# Reshaping a minibinder for a bacterial NYN domain

The surface this binder covers has two parts. One is a pair of strands with an exposed backbone edge and hydrophobic side chains set among lysines and arginines. The other is a neighboring helix and its nearby loops, rich in aromatic residues. Both belong to an NYN domain-containing protein from a Bacillota bacterium.

Target sequence: MRVGRTMWLIDAAYLFNAQESAGTEYNFDYLKLRFWLERNGPIDDAWYLNSTQSPPSEDQSGFHAWLQTPVPVGPGLNVSLYKLKQRDFECPHCARKFSLQMQKGVDVGLATLIVRRADQNQYDNLILSSGDGDLKDALTHAGKVCHKRIELCVFRWGISPDLLSLADKVYWIDDFSAHVEK

Starting binder: QGYYPIEADEDAMEAMRDGRLSEDELFQELLRVVAEANADGSASDYQRAMLRNSVRRFFRQVV

Structure prediction before any mutation:
Amino acid sequence: MRVGRTMWLIDAAYLFNAQESAGTEYNFDYLKLRFWLERNGPIDDAWYLNSTQSPPSEDQSGFHAWLQTPVPVGPGLNVSLYKLKQRDFECPHCARKFSLQMQKGVDVGLATLIVRRADQNQYDNLILSSGDGDLKDALTHAGKVCHKRIELCVFRWGISPDLLSLADKVYWIDDFSAHVEK
Amino acid sequence: QGYYPIEADEDAMEAMRDGRLSEDELFQELLRVVAEANADGSASDYQRAMLRNSVRRFFRQVV
């Protein structure tokens, strides 16, 4: 059981990509996932960080509205949206043209929340839903310097060993995927 | 939306459909673009995994 205040931070792109490890057409439900995590103590603050086109589509806006709907009707997430950065390029071998949209700002946003809120004593427990090993230093600060409990809520895909080594607990969504399926 | 949404011109998409541009070849080209955008000139294991998923989805969409 977690003791004290809990902050859940969500790298939306990570979970979207990783959920296929539970099945090609598998999609999890954020509300069911929140309730599963809350079996071990309440979540006091939850953040969903993602990138989107500007402006978001109607479907995306509707989904974001549902994410922000208060518990128990919706998942009660704070939604932070960042712009995608476009990079155009031409293949040097064949002159074929491609465009790649690159997520920008989500990793900085996650790291900032982890570190600043640890320093401000805004949480006692962190649940992180990201596999990005670049968050290692932020988690080290929160865990080792600020003495916060570090938990991961992830799939068995795309997870850095550096993050695993820093976690006090891991919720492997693959292990209970049927209970949180949409 | 995935981590790395991809678009391609008509010639590239025809090459994909005809088997003249493989999923791995596209992945390798886009990996270079991702790596070059990073300050140290390399892509992390995390970026590689995310890009591979995006390429797989794009191929499924086109092919």

The 63-residue binder lays a short strand along the target's edge and follows it with three helices. Each candidate is built on the best design so far, called the reference, and compared with it. All structures here are modeled, so read every effect on binding as a prediction.

## 1. Positions 7, 12, 33 and 53

Changing Glu7 to Gln, Ala12 to Tyr, Val33 to Phe and Asn53 to Asp together is predicted to impair binding. In the first helix, Tyr12 reaches the target's Cys91 and Cys94, but in the second, Phe33 loses valine's packing against target Arg87 and Leu100. In the third, Asp53 gives up hydrogen bonds to target Asn17 and puts a negative charge near Glu20. Gln7 keeps its strand pairing. No single substitution can be blamed.

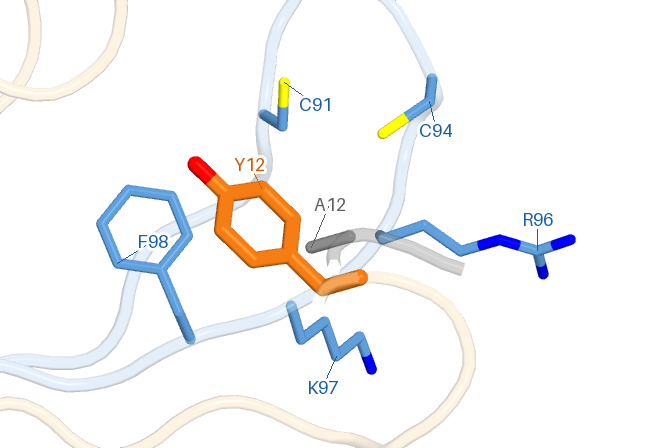
Ala12 to Tyr beside target Cys91, Cys94, Arg96 and Phe98, with the old side chain gray, the new one orange and target residues blue. Here and below, any dashes link polar atoms that lie close in one sampled model; the description keeps to bonds found in a majority of the models.

## 2. Position 1

When Gln1 becomes Asn, the predicted complex is about as tight as before. Glutamine only grazes the target's Phe16 and Gln60, whereas asparagine hydrogen-bonds to Gln60. A bond at a loose chain end may be worth little.

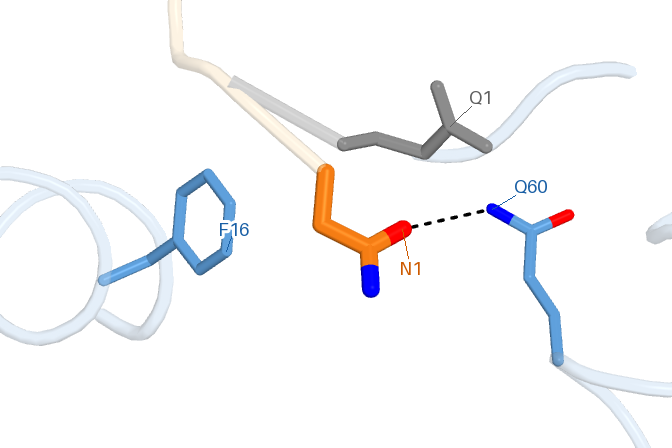
Gln1 to Asn near target Phe16 and Gln60.

## 3. Position 12

Ala12 to Ile roughly matches the reference in predicted binding. Like alanine, isoleucine rests on the target's Arg96 and Phe98. The binder's nearby Asp9 loses its hydrogen bonds to target Lys97, perhaps canceling any benefit from the larger hydrophobic side chain.

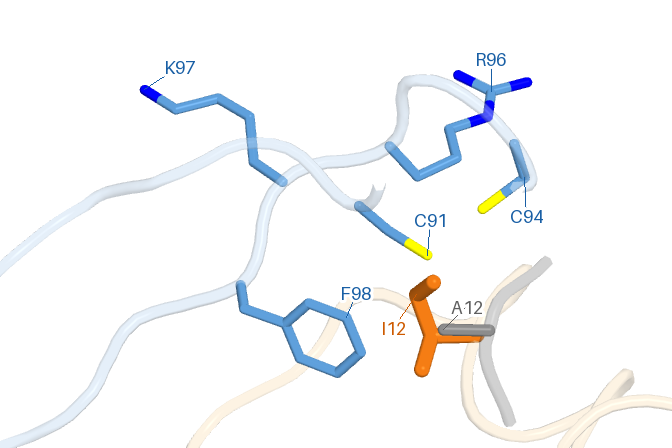
Ala12 to Ile with target Arg96, Lys97 and Phe98.

## 4. Position 37

The Ala37 to Asp variant is predicted to bind more strongly than the reference. In the second helix, alanine simply leans on the target's Met102. Aspartate keeps that contact and adds salt bridges to target Lys85, Arg87 and Lys104. A negative charge facing this positive cluster is the likely source of the gain, and Asp37 joins the reference.

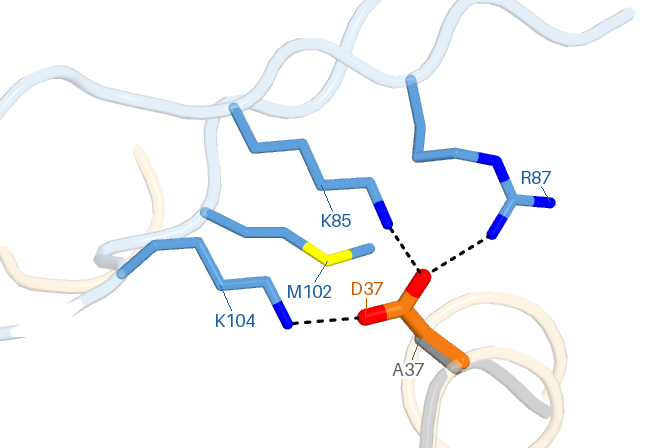
Ala37 to Asp among target Lys85, Arg87, Met102 and Lys104.

## 5. Position 5

The Pro5 to Ile variant is predicted to engage the target far more strongly than the reference does. Both residues pair with the backbone of target Gln101, but now the binder's Tyr3 also pairs with target Gln103, extending the sheet.

Proline has no backbone NH and restricts the chain's shape, while beta-branched isoleucine favors strands. The gain therefore seems to come from a better-formed strand. Ile5 is carried forward alongside Asp37.

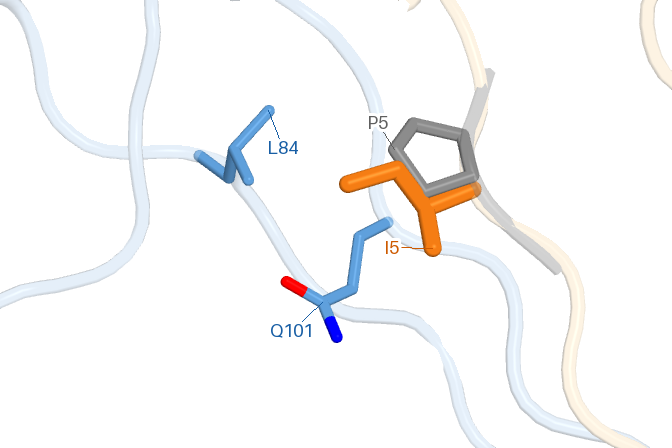
Pro5 to Ile beside target Leu84 and Gln101.

## 6. Position 21

The expected outcome of Leu21 to Met is no real change in binding. From its loop, leucine hardly reaches the target's Phe98, while the longer methionine settles against it. Elsewhere, the binder's Arg60 loses a salt bridge to target Glu20. The reference keeps leucine.

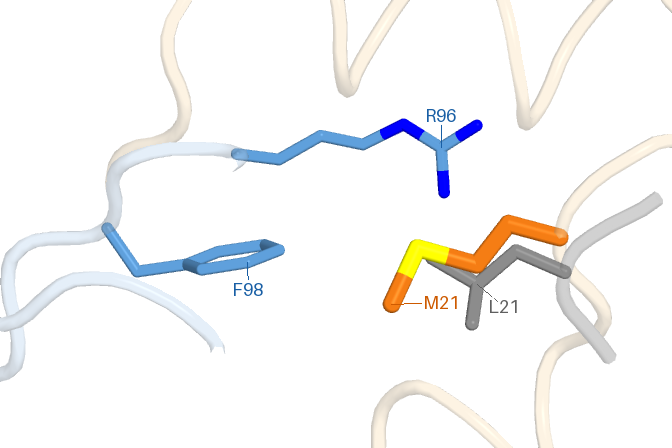
Leu21 to Met near target Arg96 and Phe98.

## 7. Position 12

Ala12 to Gln is expected to weaken binding. Glutamine retains the packing on target Arg96 and Phe98 and hydrogen-bonds to the backbone of Lys97, while the binder's Asp9 loses its hold on that lysine. Isoleucine cost Asp9 the same contacts without a net penalty, so the difference may lie in setting a polar amide against a phenylalanine ring.

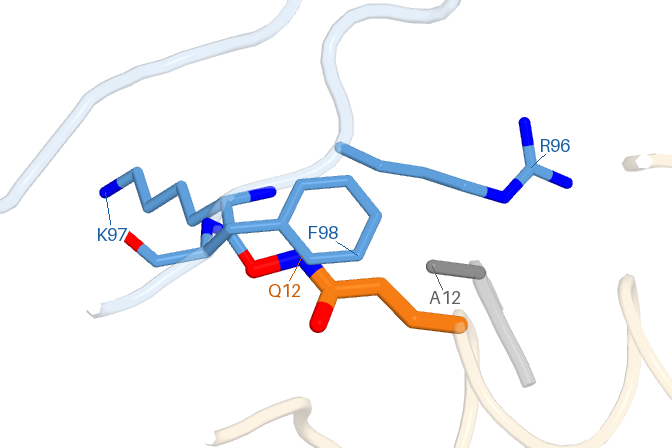
Ala12 to Gln with target Arg96, Lys97 and Phe98.

## 8. Positions 2, 5, 12 and 33

When Gly2 to Gln, Ile5 to Tyr, Ala12 to Leu and Val33 to Ala are introduced, the modeled complex is much weaker. Gln2 and Tyr5 find packing on the target's Phe16 and Leu84, respectively, and Leu12 keeps alanine's partners. However, Ala33 no longer reaches target Arg87 or Leu100, and the binder's Ala8 and Leu26 come away from target Phe98. Thinner hydrophobic packing is a plausible cause, though the substitutions cannot be separated.

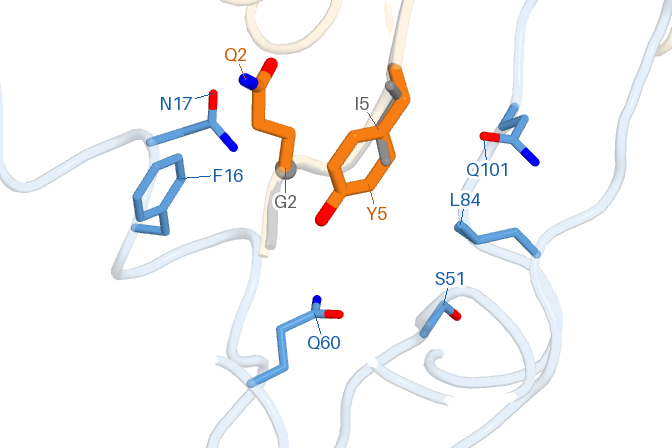
Ile5 to Tyr and Gly2 to Gln, with target Phe16, Asn17, Leu84 and Gln101.

## 9. Position 8

Ala8 to Ser stands level with the reference in the predictions. At the end of the binder's strand, either small side chain sits against the target's Phe98. The added hydroxyl finds no target partner and appears to cost little.

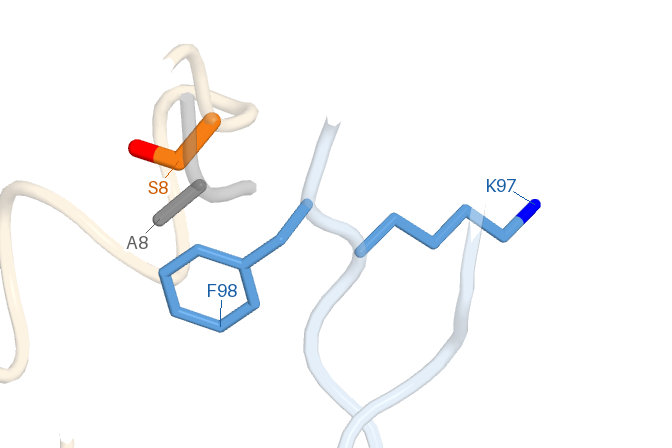
Ala8 to Ser beside target Lys97 and Phe98.

## 10. Position 53

The Asn53 to Thr variant is predicted to bind on par with the reference. In the third helix, threonine replaces asparagine's hydrogen bonds to target Asn17 with simple packing and stays against Trp157. Those hydrogen bonds appear dispensable.

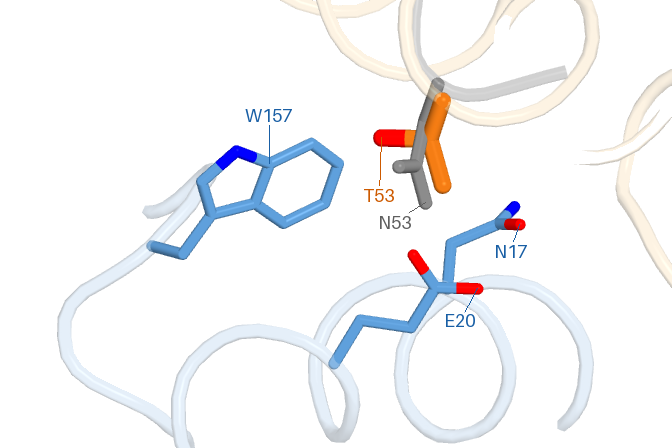
Asn53 to Thr with target Asn17, Glu20 and Trp157.

## 11. Position 56

The Arg56 to Glu variant is expected to engage the target about as strongly as the reference. Arginine forms a salt bridge from the third helix to target Glu20, and glutamate makes no lasting contact. The reversal may be tolerated because the binder's Arg57 and Arg60 already pair with Glu20.

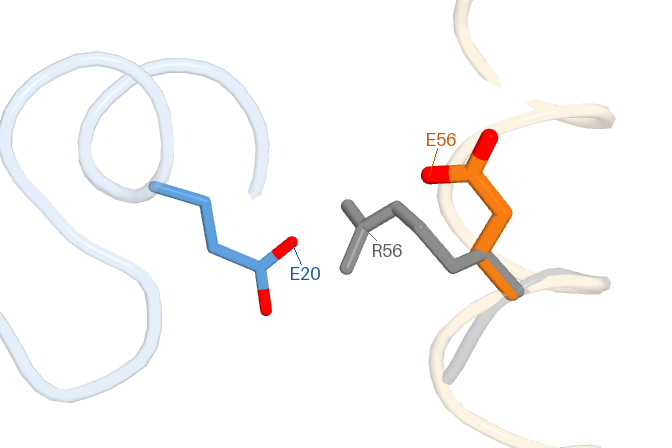
Arg56 to Glu near target Glu20.

## 12. Positions 5, 21, 53 and 57

The predicted outcome of Ile5 to Arg, Leu21 to Phe, Asn53 to Arg and Arg57 to Tyr is essentially unchanged binding. Arg5 keeps the strand pairing and adds hydrogen bonds to target Asn50 and Ser51, while Phe21 reaches target Phe98. Tyr57 stays on target Phe16 but gives up arginine's polar links to Asn17 and Glu20, both of which Arg53 touches. Gains and losses may be canceling.

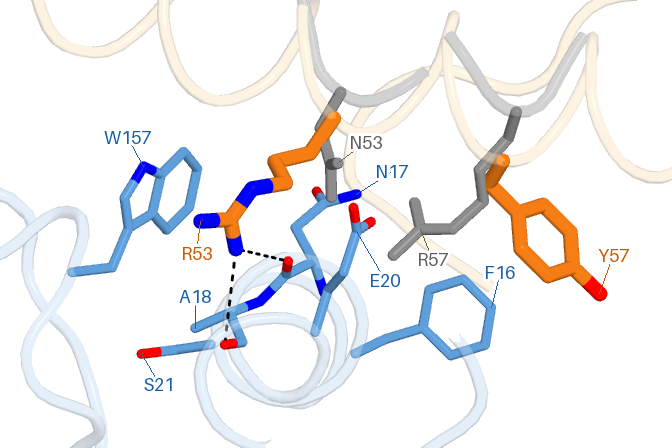
Asn53 to Arg and Arg57 to Tyr, with target Phe16, Asn17, Glu20 and Trp157.

## 13. Positions 3, 9, 30 and 60

Combining Tyr3 to Glu, Asp9 to Glu, Leu30 to Glu and Arg60 to Ser severely impairs predicted binding. Glu3 loses tyrosine's packing on target Ala13. In the loop after the strand, Glu9 keeps its backbone pairing with target Lys97 but loses the side-chain hydrogen bond. Glu30 presses a charge against target Phe89, where leucine offered a hydrophobic surface, and Ser60 drops the salt bridge to target Glu20. Any of these could contribute.

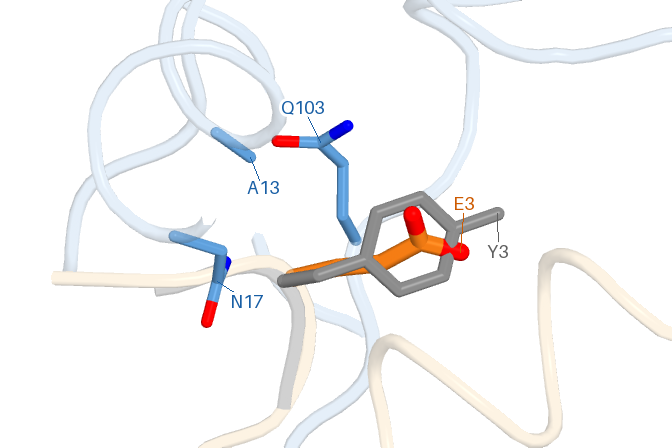
Tyr3 to Glu with target Ala13, Asn17 and Gln103.

## 14. Position 26

When Leu26 becomes Ile, the modeled complex is neither clearly tighter nor weaker. Both isomers pack from the second helix onto the target's Phe98, suggesting that this spot accepts either branching pattern.

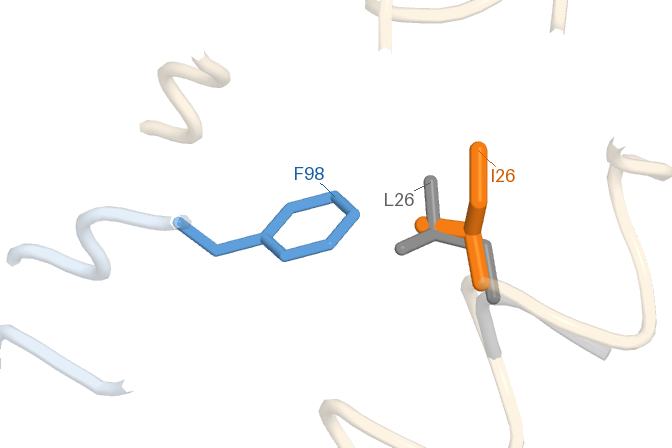
Leu26 to Ile against target Phe98.

## 15. Positions 4, 9, 29 and 57

The set Tyr4 to Glu, Asp9 to Glu, Glu29 to Met and Arg57 to Leu falls far short of the reference in predicted binding. Glu4 scarcely meets target Leu100 and Met102, which tyrosine covered, and the binder's Tyr3 unpairs from target Gln103. Glu9 again lacks the side-chain bond to target Lys97, and Leu57 loses the polar links to target Asn17 and Glu20. Met29 adds packing on target Cys91 and Pro92, apparently too little to compensate.

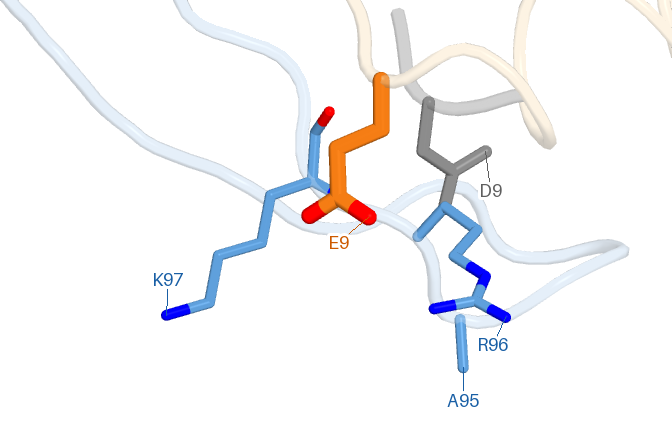
Asp9 to Glu beside target Ala95, Arg96 and Lys97.

## 16. Position 12

The Ala12 to Lys variant is expected to bind more weakly than the reference. Lysine keeps alanine's partners and reaches target Cys94, and the binder's Asp11 gains a salt bridge to target Arg96. Yet the binder's Asp9 again detaches from target Lys97. As with glutamine, a polar side chain seems poorly suited to the spot over Phe98, and this one brings positive charge near Arg96.

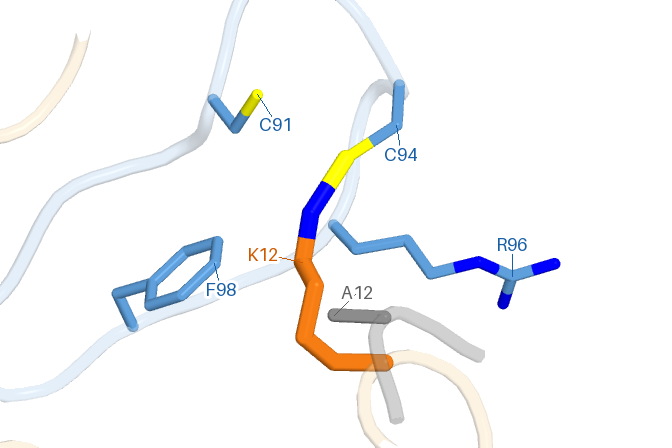
Ala12 to Lys with target Cys91, Cys94, Arg96 and Phe98.

## 17. Position 7

The Glu7 to Lys variant is predicted to hold the target as firmly as the reference does. This strand residue bonds to target Ser99 through its backbone in both cases, which likely explains why reversing the charge matters so little.

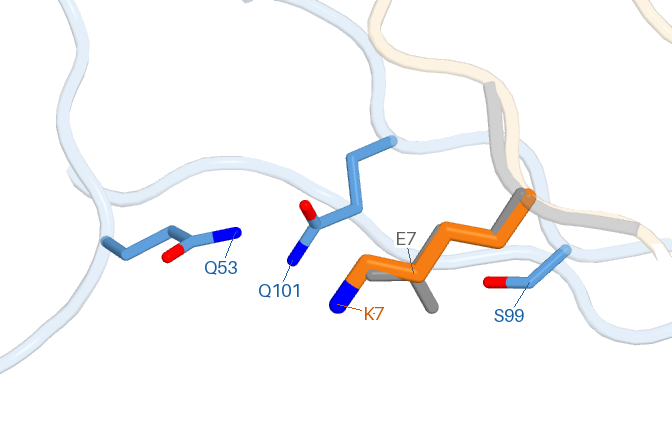
Glu7 to Lys near target Gln53, Ser99 and Gln101.

## 18. Positions 4, 9, 49 and 53

The computed outcome of Tyr4 to Phe, Asp9 to Ser, Ala49 to Met and Asn53 to Ala is a gain in binding. Phe4 still covers target Leu100 and Met102, and Ser9 preserves aspartate's hydrogen bonds to the backbone of target Lys97. In the third helix, Met49 keeps alanine's contact with target Trp157 and extends to Gly158, while Ala53 trades hydrogen bonds to target Asn17 for packing. Broader nonpolar contact may help, but the credit belongs to the set, and all four are kept.

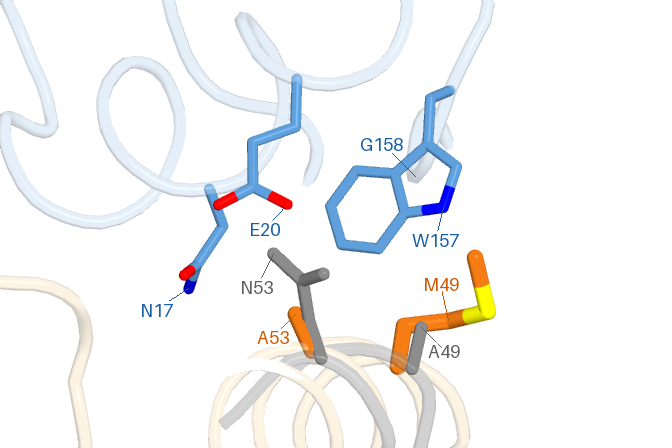
Asn53 to Ala and Ala49 to Met, with target Asn17, Glu20, Trp157 and Gly158.

## The final design

The best design overall combines Phe4, Ile5, Ser9, Asp37, Met49 and Ala53. It is predicted to bind far better than the starting binder, and its interface is modeled with confidence.

Final binder: QGYFIIEASEDAMEAMRDGRLSEDELFQELLRVVAEDNADGSASDYQRMMLRASVRRFFRQVV

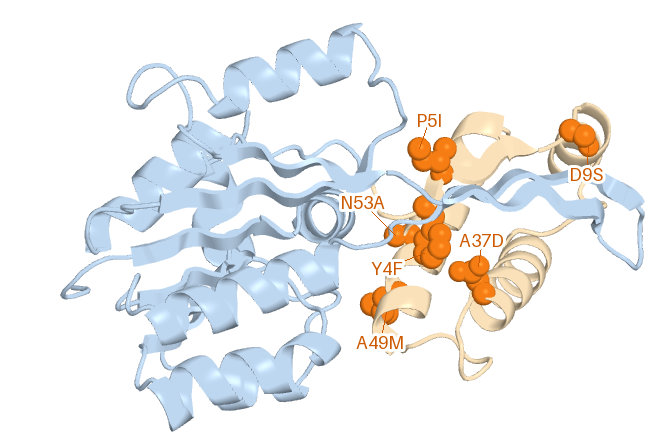
The final complex, with the target pale blue, the binder pale orange and side chains that differ from the start as orange spheres.

## What this target wants

The predictions favor a well-formed binder strand paired with the target's edge from Lys97 to Gln103, with isoleucine rather than proline at position 5. They also favor aspartate at position 37, facing target Lys85, Arg87 and Lys104. These choices have the clearest support, since each was tested alone.

Around them, the favored design keeps an aromatic ring at position 4 over target Leu100 and Met102, and a short hydrogen-bonding side chain at 9. Hydrophobic residues at 26, 30 and 33 cover target Phe98 and Phe89. On the third helix, Met49 and Ala53 lie against target Trp157, Tyr46 and Met50 (never varied) meet target Tyr14, and Arg57 and Arg60 pair with target Glu20. Positions 1, 7, 21 and 56 tolerate the changes tried.

The predictions argue against glutamine or lysine at position 12, where alanine suffices. With less certainty, because the evidence comes from combined substitutions, they also disfavor glutamate at 3, 4, 9 or 30, and replacing Val33 with something much larger or smaller.